Fitting an antibody to a nucleotidyltransferase domain

Let's begin with the surface our binder covers: a helix bearing both charged and hydrophobic side chains, flanked by loops studded with prolines. It belongs to a nucleotidyltransferase domain-containing protein from Thiohalorhabdus denitrificans. All the structures and binding effects here are computed, not measured.

Here is the target: MVRTIASSPGQPIPERVQEVALLAAAAVREELGPGARVVWFGSWPRGQARPRSDLDLGVERDPAISPGELAKARERLEDLPTLYSVDLVDLGEAGPTLREEVEREGMAL

And here is our starting antibody Fv: VH: QVQLVQSGAEVKKPGSSVKVSCKASGGDTSFALESASWVRQAPGQGLEWMGGIIVFLGKPNYAQKFQGRVTITADESTSTAYMELSSLRSEDTAVYYCARRDLDFESMVWGQGTTVTVSS VL: DIQMTQSPSSVSTSVGDRVTITCRASQDIGIEVAWYQQKPGKAPKLLIYDASGLKSGVPSRFSGSGSGTDFTLTISTLQPEDFATYYCQQLMSPPKTFGGGTKVDIK

In silico complex, binder last:
Amino acid sequence: MVRTIASSPGQPIPERVQEVALLAAAAVREELGPGARVVWFGSWPRGQARPRSDLDLGVERDPAISPGELAKARERLEDLPTLYSVDLVDLGEAGPTLREEVEREGMAL
Amino acid sequence: QVQLVQSGAEVKKPGSSVKVSCKASGGDTSFALESASWVRQAPGQGLEWMGGIIVFLGKPNYAQKFQGRVTITADESTSTAYMELSSLRSEDTAVYYCARRDLDFESMVWGQGTTVTVSS
Amino acid sequence: DIQMTQSPSSVSTSVGDRVTITCRASQDIGIEVAWYQQKPGKAPKLLIYDASGLKSGVPSRFSGSGSGTDFTLTISTLQPEDFATYYCQQLMSPPKTFGGGTKVDIK
Repeated sequence: MVRTIASSPGQPIPERVQEVALLAAAAVREELGPGARVVWFGSWPRGQARPRSDLDLGVERDPAISPGELAKARERLEDLPTLYSVDLVDLGEAGPTLREEVEREGMAL
Repeated sequence: QVQLVQSGAEVKKPGSSVKVSCKASGGDTSFALESASWVRQAPGQGLEWMGGIIVFLGKPNYAQKFQGRVTITADESTSTAYMELSSLRSEDTAVYYCARRDLDFESMVWGQGTTVTVSS
Repeated sequence: DIQMTQSPSSVSTSVGDRVTITCRASQDIGIEVAWYQQKPGKAPKLLIYDASGLKSGVPSRFSGSGSGTDFTLTISTLQPEDFATYYCQQLMSPPKTFGGGTKVDIK
């Protein structure tokens, strides 16, 4: 039995968007190291995205991500060969509401 | 912009294998790190998707019809994708195209095609 | 697998005519459709992306429409260079299947 994110009743995520998410996660890890945990959340994993909706990524790492490191990771995301906007949130700095959303609906990348 | 140049025509015997290359050049080659697809067209027939690869992941996907006979690989250092088809039959006579899309589908670039003829 | 049923398989027509080609997907694919033009001996050429987006450099007489399962390519005023075979392709998920093609020939 093959399980996909589409096992929920929401619309499946198009292959092109999944590729952007995976490319973005790789770029974050190139900047922050392979120990960084990257999670996709927001409208795409929820099945509520419009065709051009932004991608929302959360990242956490031990040791904690410095503001300078986060800024560089965001720069690397802006340089990706895509017109999609990829937002990056430091989950170590996230409030409880966002952390609950990520735990409930997030997709590990 | 980016151009895809494929390897030359091949004449093959049944039961053998063929490996077709597809090199990206010109333009901003950072887009050559996106996905690549292989599509074939038998004489007088339509386009048939064979498989593809997400280049930076090295992760291929194949159409079920070709599972077990096709291998798609990529070499990022040379911006080249490869398709190898084994256990060739006369029905594999076709033009083989590589195609690359950017992540947003506003651009799709096709190689010139590689004619593979399988005959005894 | 997602099947793309393209119709008609051919059309015989004249310069200046309006040409309409349809593709129907076997399941909802949102707007994940591309349309291609192919001339004999040449690689396919992208015309339309995302069901209705016109590729830069493609004449405005070409248009695409649809979402979900039903998609249309329209050539509003056929020109001599438009005699070719046209294909749709679904890009929602692998295998990224093509429609059977529509040959547009001179009457």

Binder residues carry H: or L: for the heavy or light chain, and target residues have no prefix. Numbering is sequential along each chain, not by an antibody scheme.

Trial 1 is H:I54→R in CDR-H2, where isoleucine rests against E19. The change is predicted to weaken binding greatly. No reliable pose emerges, so we can only guess that arginine fits poorly, despite the acid nearby.

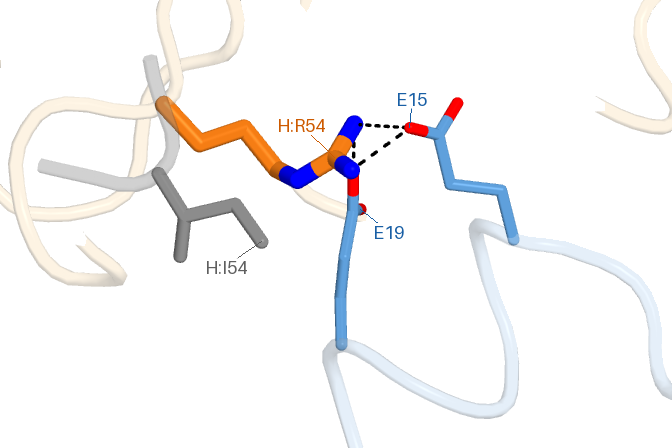
H:I54→R beside E15 and E19, with the old side chain gray, the new one orange and target residues blue. The close-ups each come from a single predicted structure, whose polar contacts are dashed; the description keeps to bonds found in a majority of the models.

Trial 2, L:E32→M, replaces a CDR-L1 glutamate that touches P14 and forms a salt bridge with R16. Relative to the best design so far, predicted binding is about the same. Methionine lies against both residues, so its packing may offset the lost charge pair.

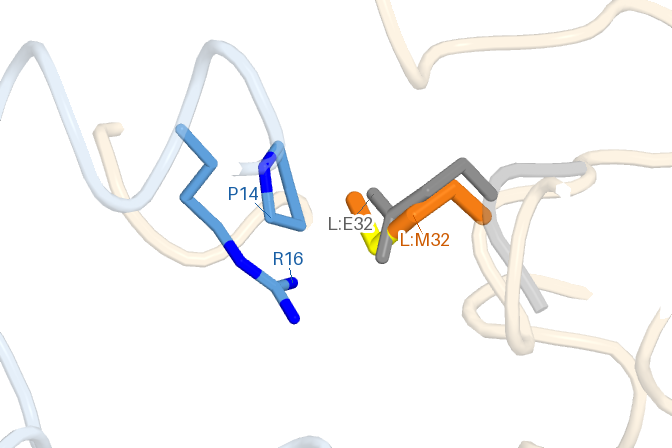
L:E32→M beside P14 and R16.

Trial 3 is H:S35→P in CDR-H1, where serine just grazes E19. The modelled interface is likely as good as before. Proline sits closer against E19, while H:D104 loses its hydrogen bonds to T82 and the L83 backbone. Perhaps the effects cancel.

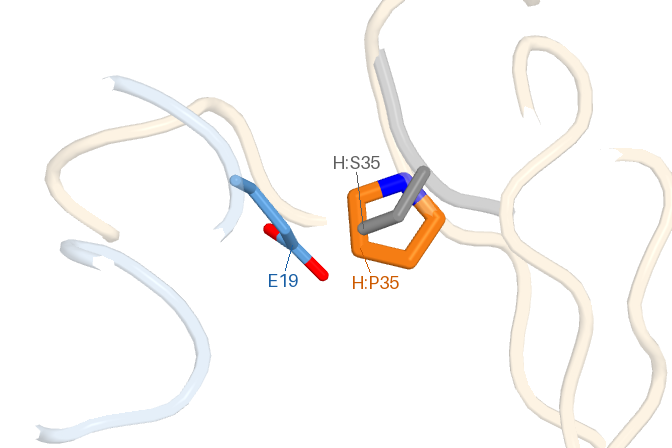
H:S35→P beside E19.

Trial 4 takes that same serine near E19 and makes H:S35→T. This leaves predicted binding essentially unchanged. Threonine also only grazes E19, and the same H:D104 bonds disappear. With no new packing to compensate, a simpler reading of both trials is that those bonds contribute little.

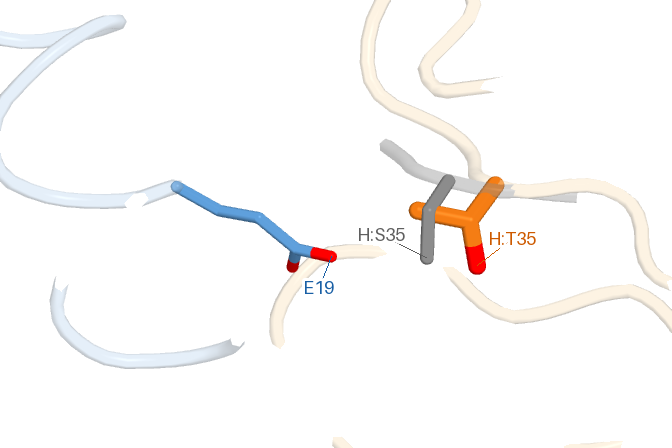
H:S35→T beside E19.

Trial 5 is L:M92→Y in CDR-L3. Methionine lies across P12 and P14, and its backbone hydrogen-bonds to that of E15. We expect this design to bind worse than the best so far. Tyrosine keeps all those contacts, so they don't explain the loss, though a rigid ring may fit less comfortably.

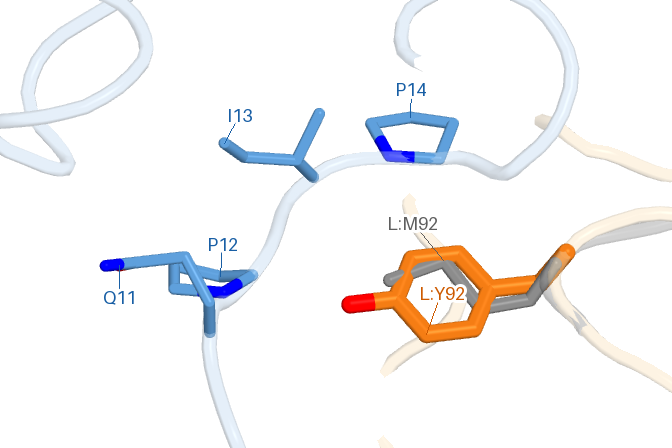
L:M92→Y beside Q11, P12, I13 and P14.

Trial 6, H:L103→P, changes a CDR-H3 leucine nestled against V20, L23 and T82. The computed interface comes out about equal. Proline only brushes P81, T82 and L83, and H:D104 again loses its bonds, but H:R101 settles against R16, which may compensate.

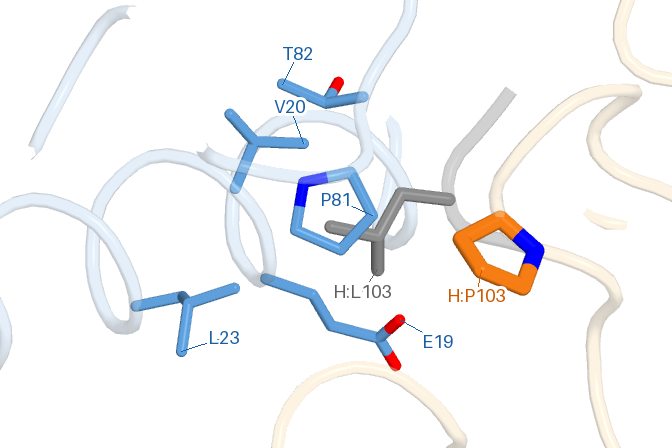
H:L103→P beside E19, V20, L23, P81 and T82.

Trial 7 is L:Y49→Q, at a framework tyrosine that skims R52. Predicted binding stays about where it was. Glutamine makes no lasting target contact, and the salt bridge from L:D50 to R52 goes, suggesting that this pair is dispensable.

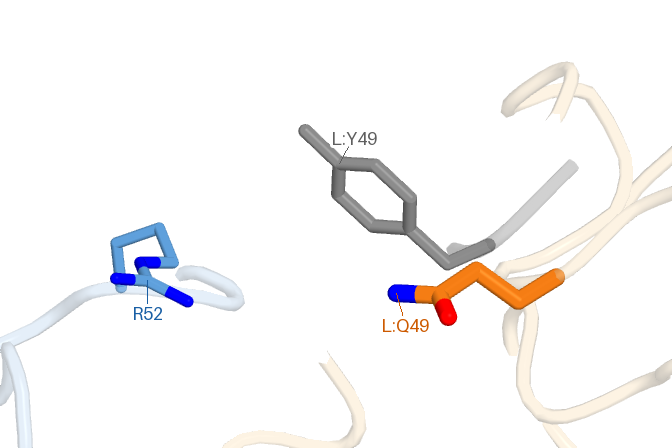
L:Y49→Q beside R52.

Trial 8 is L:P94→V, where a CDR-L3 proline leans on E15. Against the best design so far, this one is predicted to bind worse. We have no trustworthy pose to inspect, but proline restricts the backbone and may help hold this loop in shape.

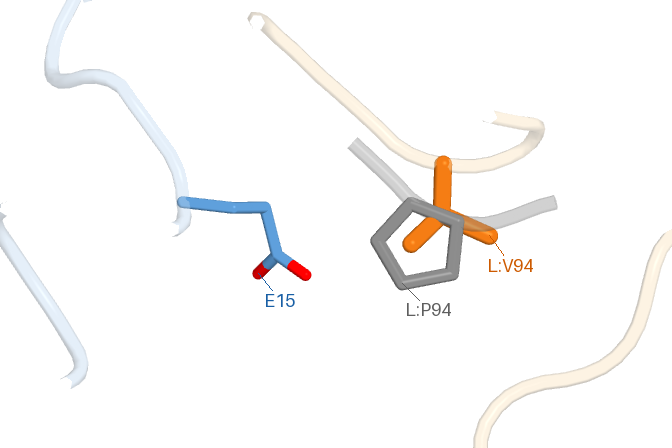
L:P94→V beside E15.

Trial 9, H:F105→T, replaces a CDR-H3 ring lying against R16. The modelled interface is likely no better or worse. Threonine faintly touches R52, and H:D104 loses its bonds. H:R101 now packs against R16, possibly standing in for the ring.

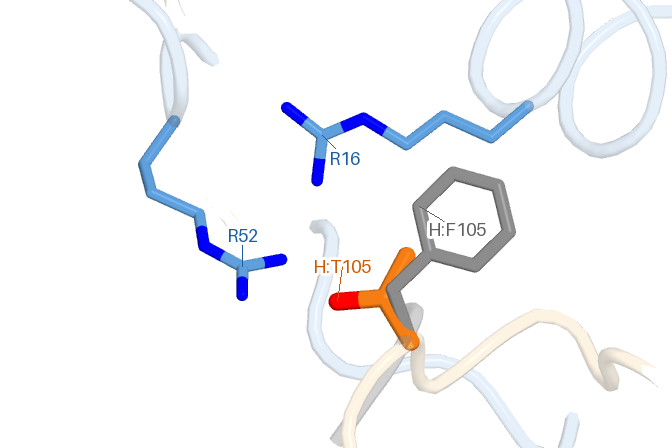
H:F105→T beside R16 and R52.

Trial 10 is H:L57→I in CDR-H2, where leucine just reaches L22. The change has little effect on predicted binding. Isoleucine meets L22 more fully, but apparently that extra hydrophobic contact is too small to matter.

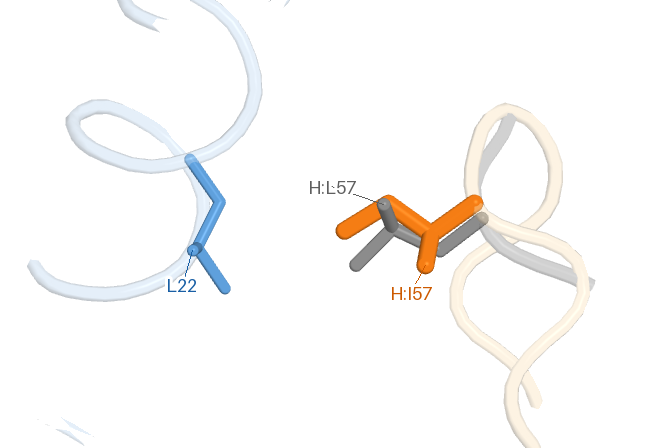
H:L57→I beside L22.

Trial 11, L:I31→V, shortens a CDR-L1 side chain resting on P51. This design is expected to bind about as well as the best so far. Valine still covers P51, so the extra carbon seems unnecessary.

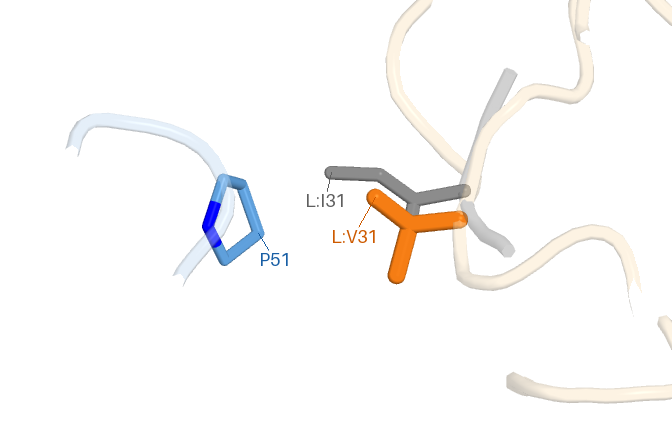
L:I31→V beside P51.

Trial 12 returns to the framework tyrosine at the edge of R52, with L:Y49→P. The computed interface is again about equal. Proline has no stable target contact, although H:E34 now meets L23 and H:S35 hydrogen-bonds to E19. Both replacements suggest that the tyrosine adds little. We have kept no change up to this point.

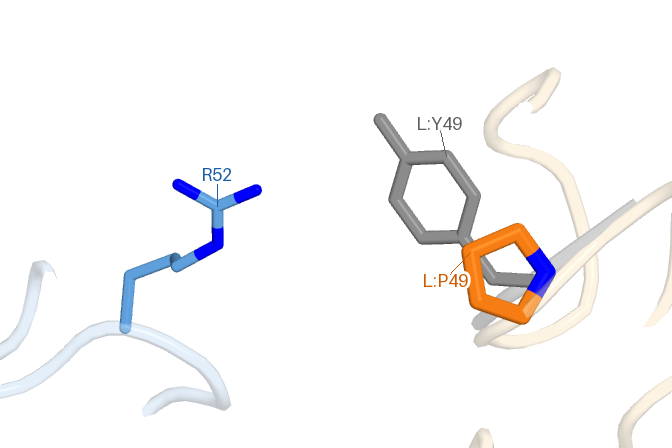
L:Y49→P beside R52.

Trial 13 is L:G30→M, at a CDR-L1 glycine with no consistent target contact. The change is predicted to strengthen binding greatly, and we carry it forward. Methionine reaches P14, W44 and P51, while H:I54 gains contact with E15. The likely reason is that a flexible, nonpolar side chain can bury proline and tryptophan rings that glycine leaves uncovered.

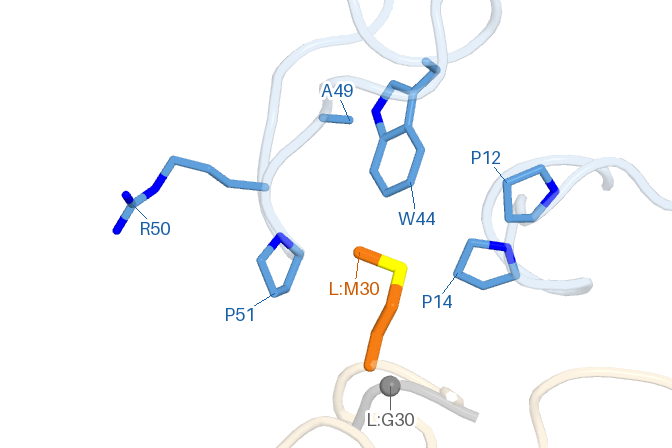
L:G30→M beside P12, P14, W44, A49, R50 and P51.

Trial 14 adds H:L103→I. In the best design so far, this leucine touches V20, P81 and T82. The new version is predicted to bind better, so we keep it too. Isoleucine holds on to V20 and T82 and trades P81 for E19. Branching nearer the backbone may seat it better against the helix. Since proline was tolerated earlier, leucine probably wasn't making the most of this site.

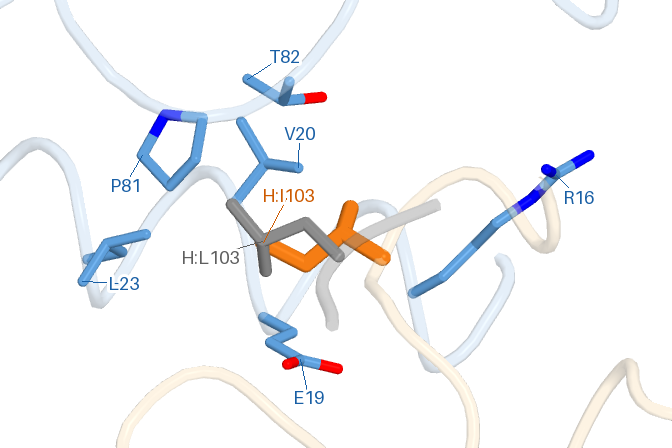
H:L103→I beside R16, E19, V20, L23, P81 and T82.

Trial 15 is H:F56→I, where a CDR-H2 phenylalanine spans L22 and L23. The modelled interface is likely worse than that of the best design so far, and phenylalanine stays. Isoleucine reaches only L23, which suggests that the ring's breadth is needed to cover both leucines.

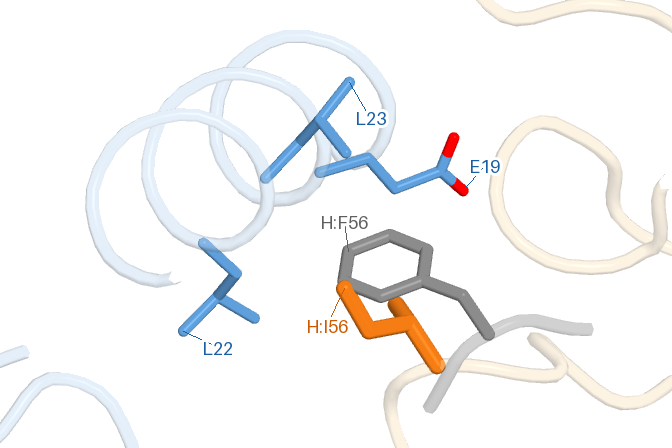
H:F56→I beside E19, L22 and L23.

Trial 16, H:L33→S, changes a CDR-H1 leucine that sits against L23 and P81. It strengthens predicted binding, and we keep it. Serine only brushes E19, L23 and P81, and H:R101 loses its salt bridge to E15. The contacts don't explain this gain, though a smaller side chain may relieve crowding.

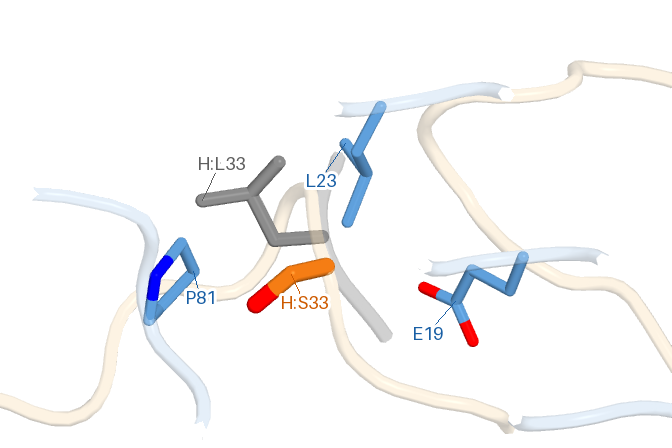
H:L33→S beside E19, L23 and P81.

That gives us the overall best design, combining L:G30→M, H:L103→I and H:L33→S. Its interface is modelled with confidence, and it is predicted to bind far better than the start.

Here is its sequence: VH: QVQLVQSGAEVKKPGSSVKVSCKASGGDTSFASESASWVRQAPGQGLEWMGGIIVFLGKPNYAQKFQGRVTITADESTSTAYMELSSLRSEDTAVYYCARRDIDFESMVWGQGTTVTVSS VL: DIQMTQSPSSVSTSVGDRVTITCRASQDIMIEVAWYQQKPGKAPKLLIYDASGLKSGVPSRFSGSGSGTDFTLTISTLQPEDFATYYCQQLMSPPKTFGGGTKVDIK

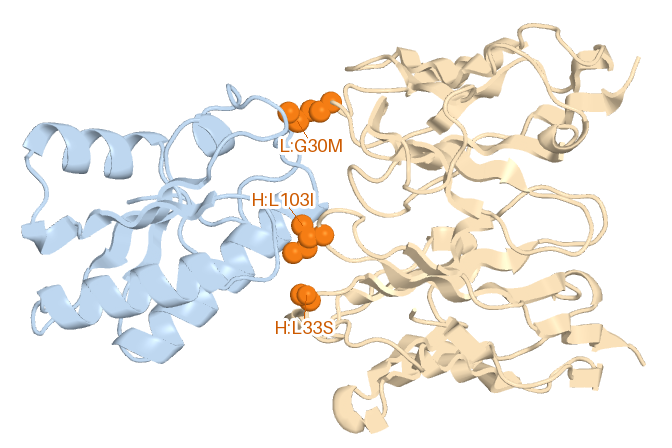
The whole final complex, with the target pale blue, the binder pale orange and side chains that differ from the start as orange spheres.

So what does this target want from a binder? Above all, the predictions favor well-fitted hydrophobic side chains: methionine at L:30 against P14, W44 and P51, isoleucine at H:103 against V20 and T82, and phenylalanine at H:56 across L22 and L23. They also prefer flexible methionine to tyrosine at L:92, over P12 and P14. More bulk isn't always welcome, since at H:33 they favor a small serine over leucine.

Around these positions, L:E32 and L:D50 pair with the target's arginines, L:K96 pairs with E15, and H:D104 hydrogen-bonds to T82 and L83, though several of these polar links can go at little predicted cost. The changes to avoid, as far as the predictions tell us, are arginine for the isoleucine at H:54, valine for the proline at L:94, tyrosine at L:92, and trading the ring at H:56 for a smaller branched side chain.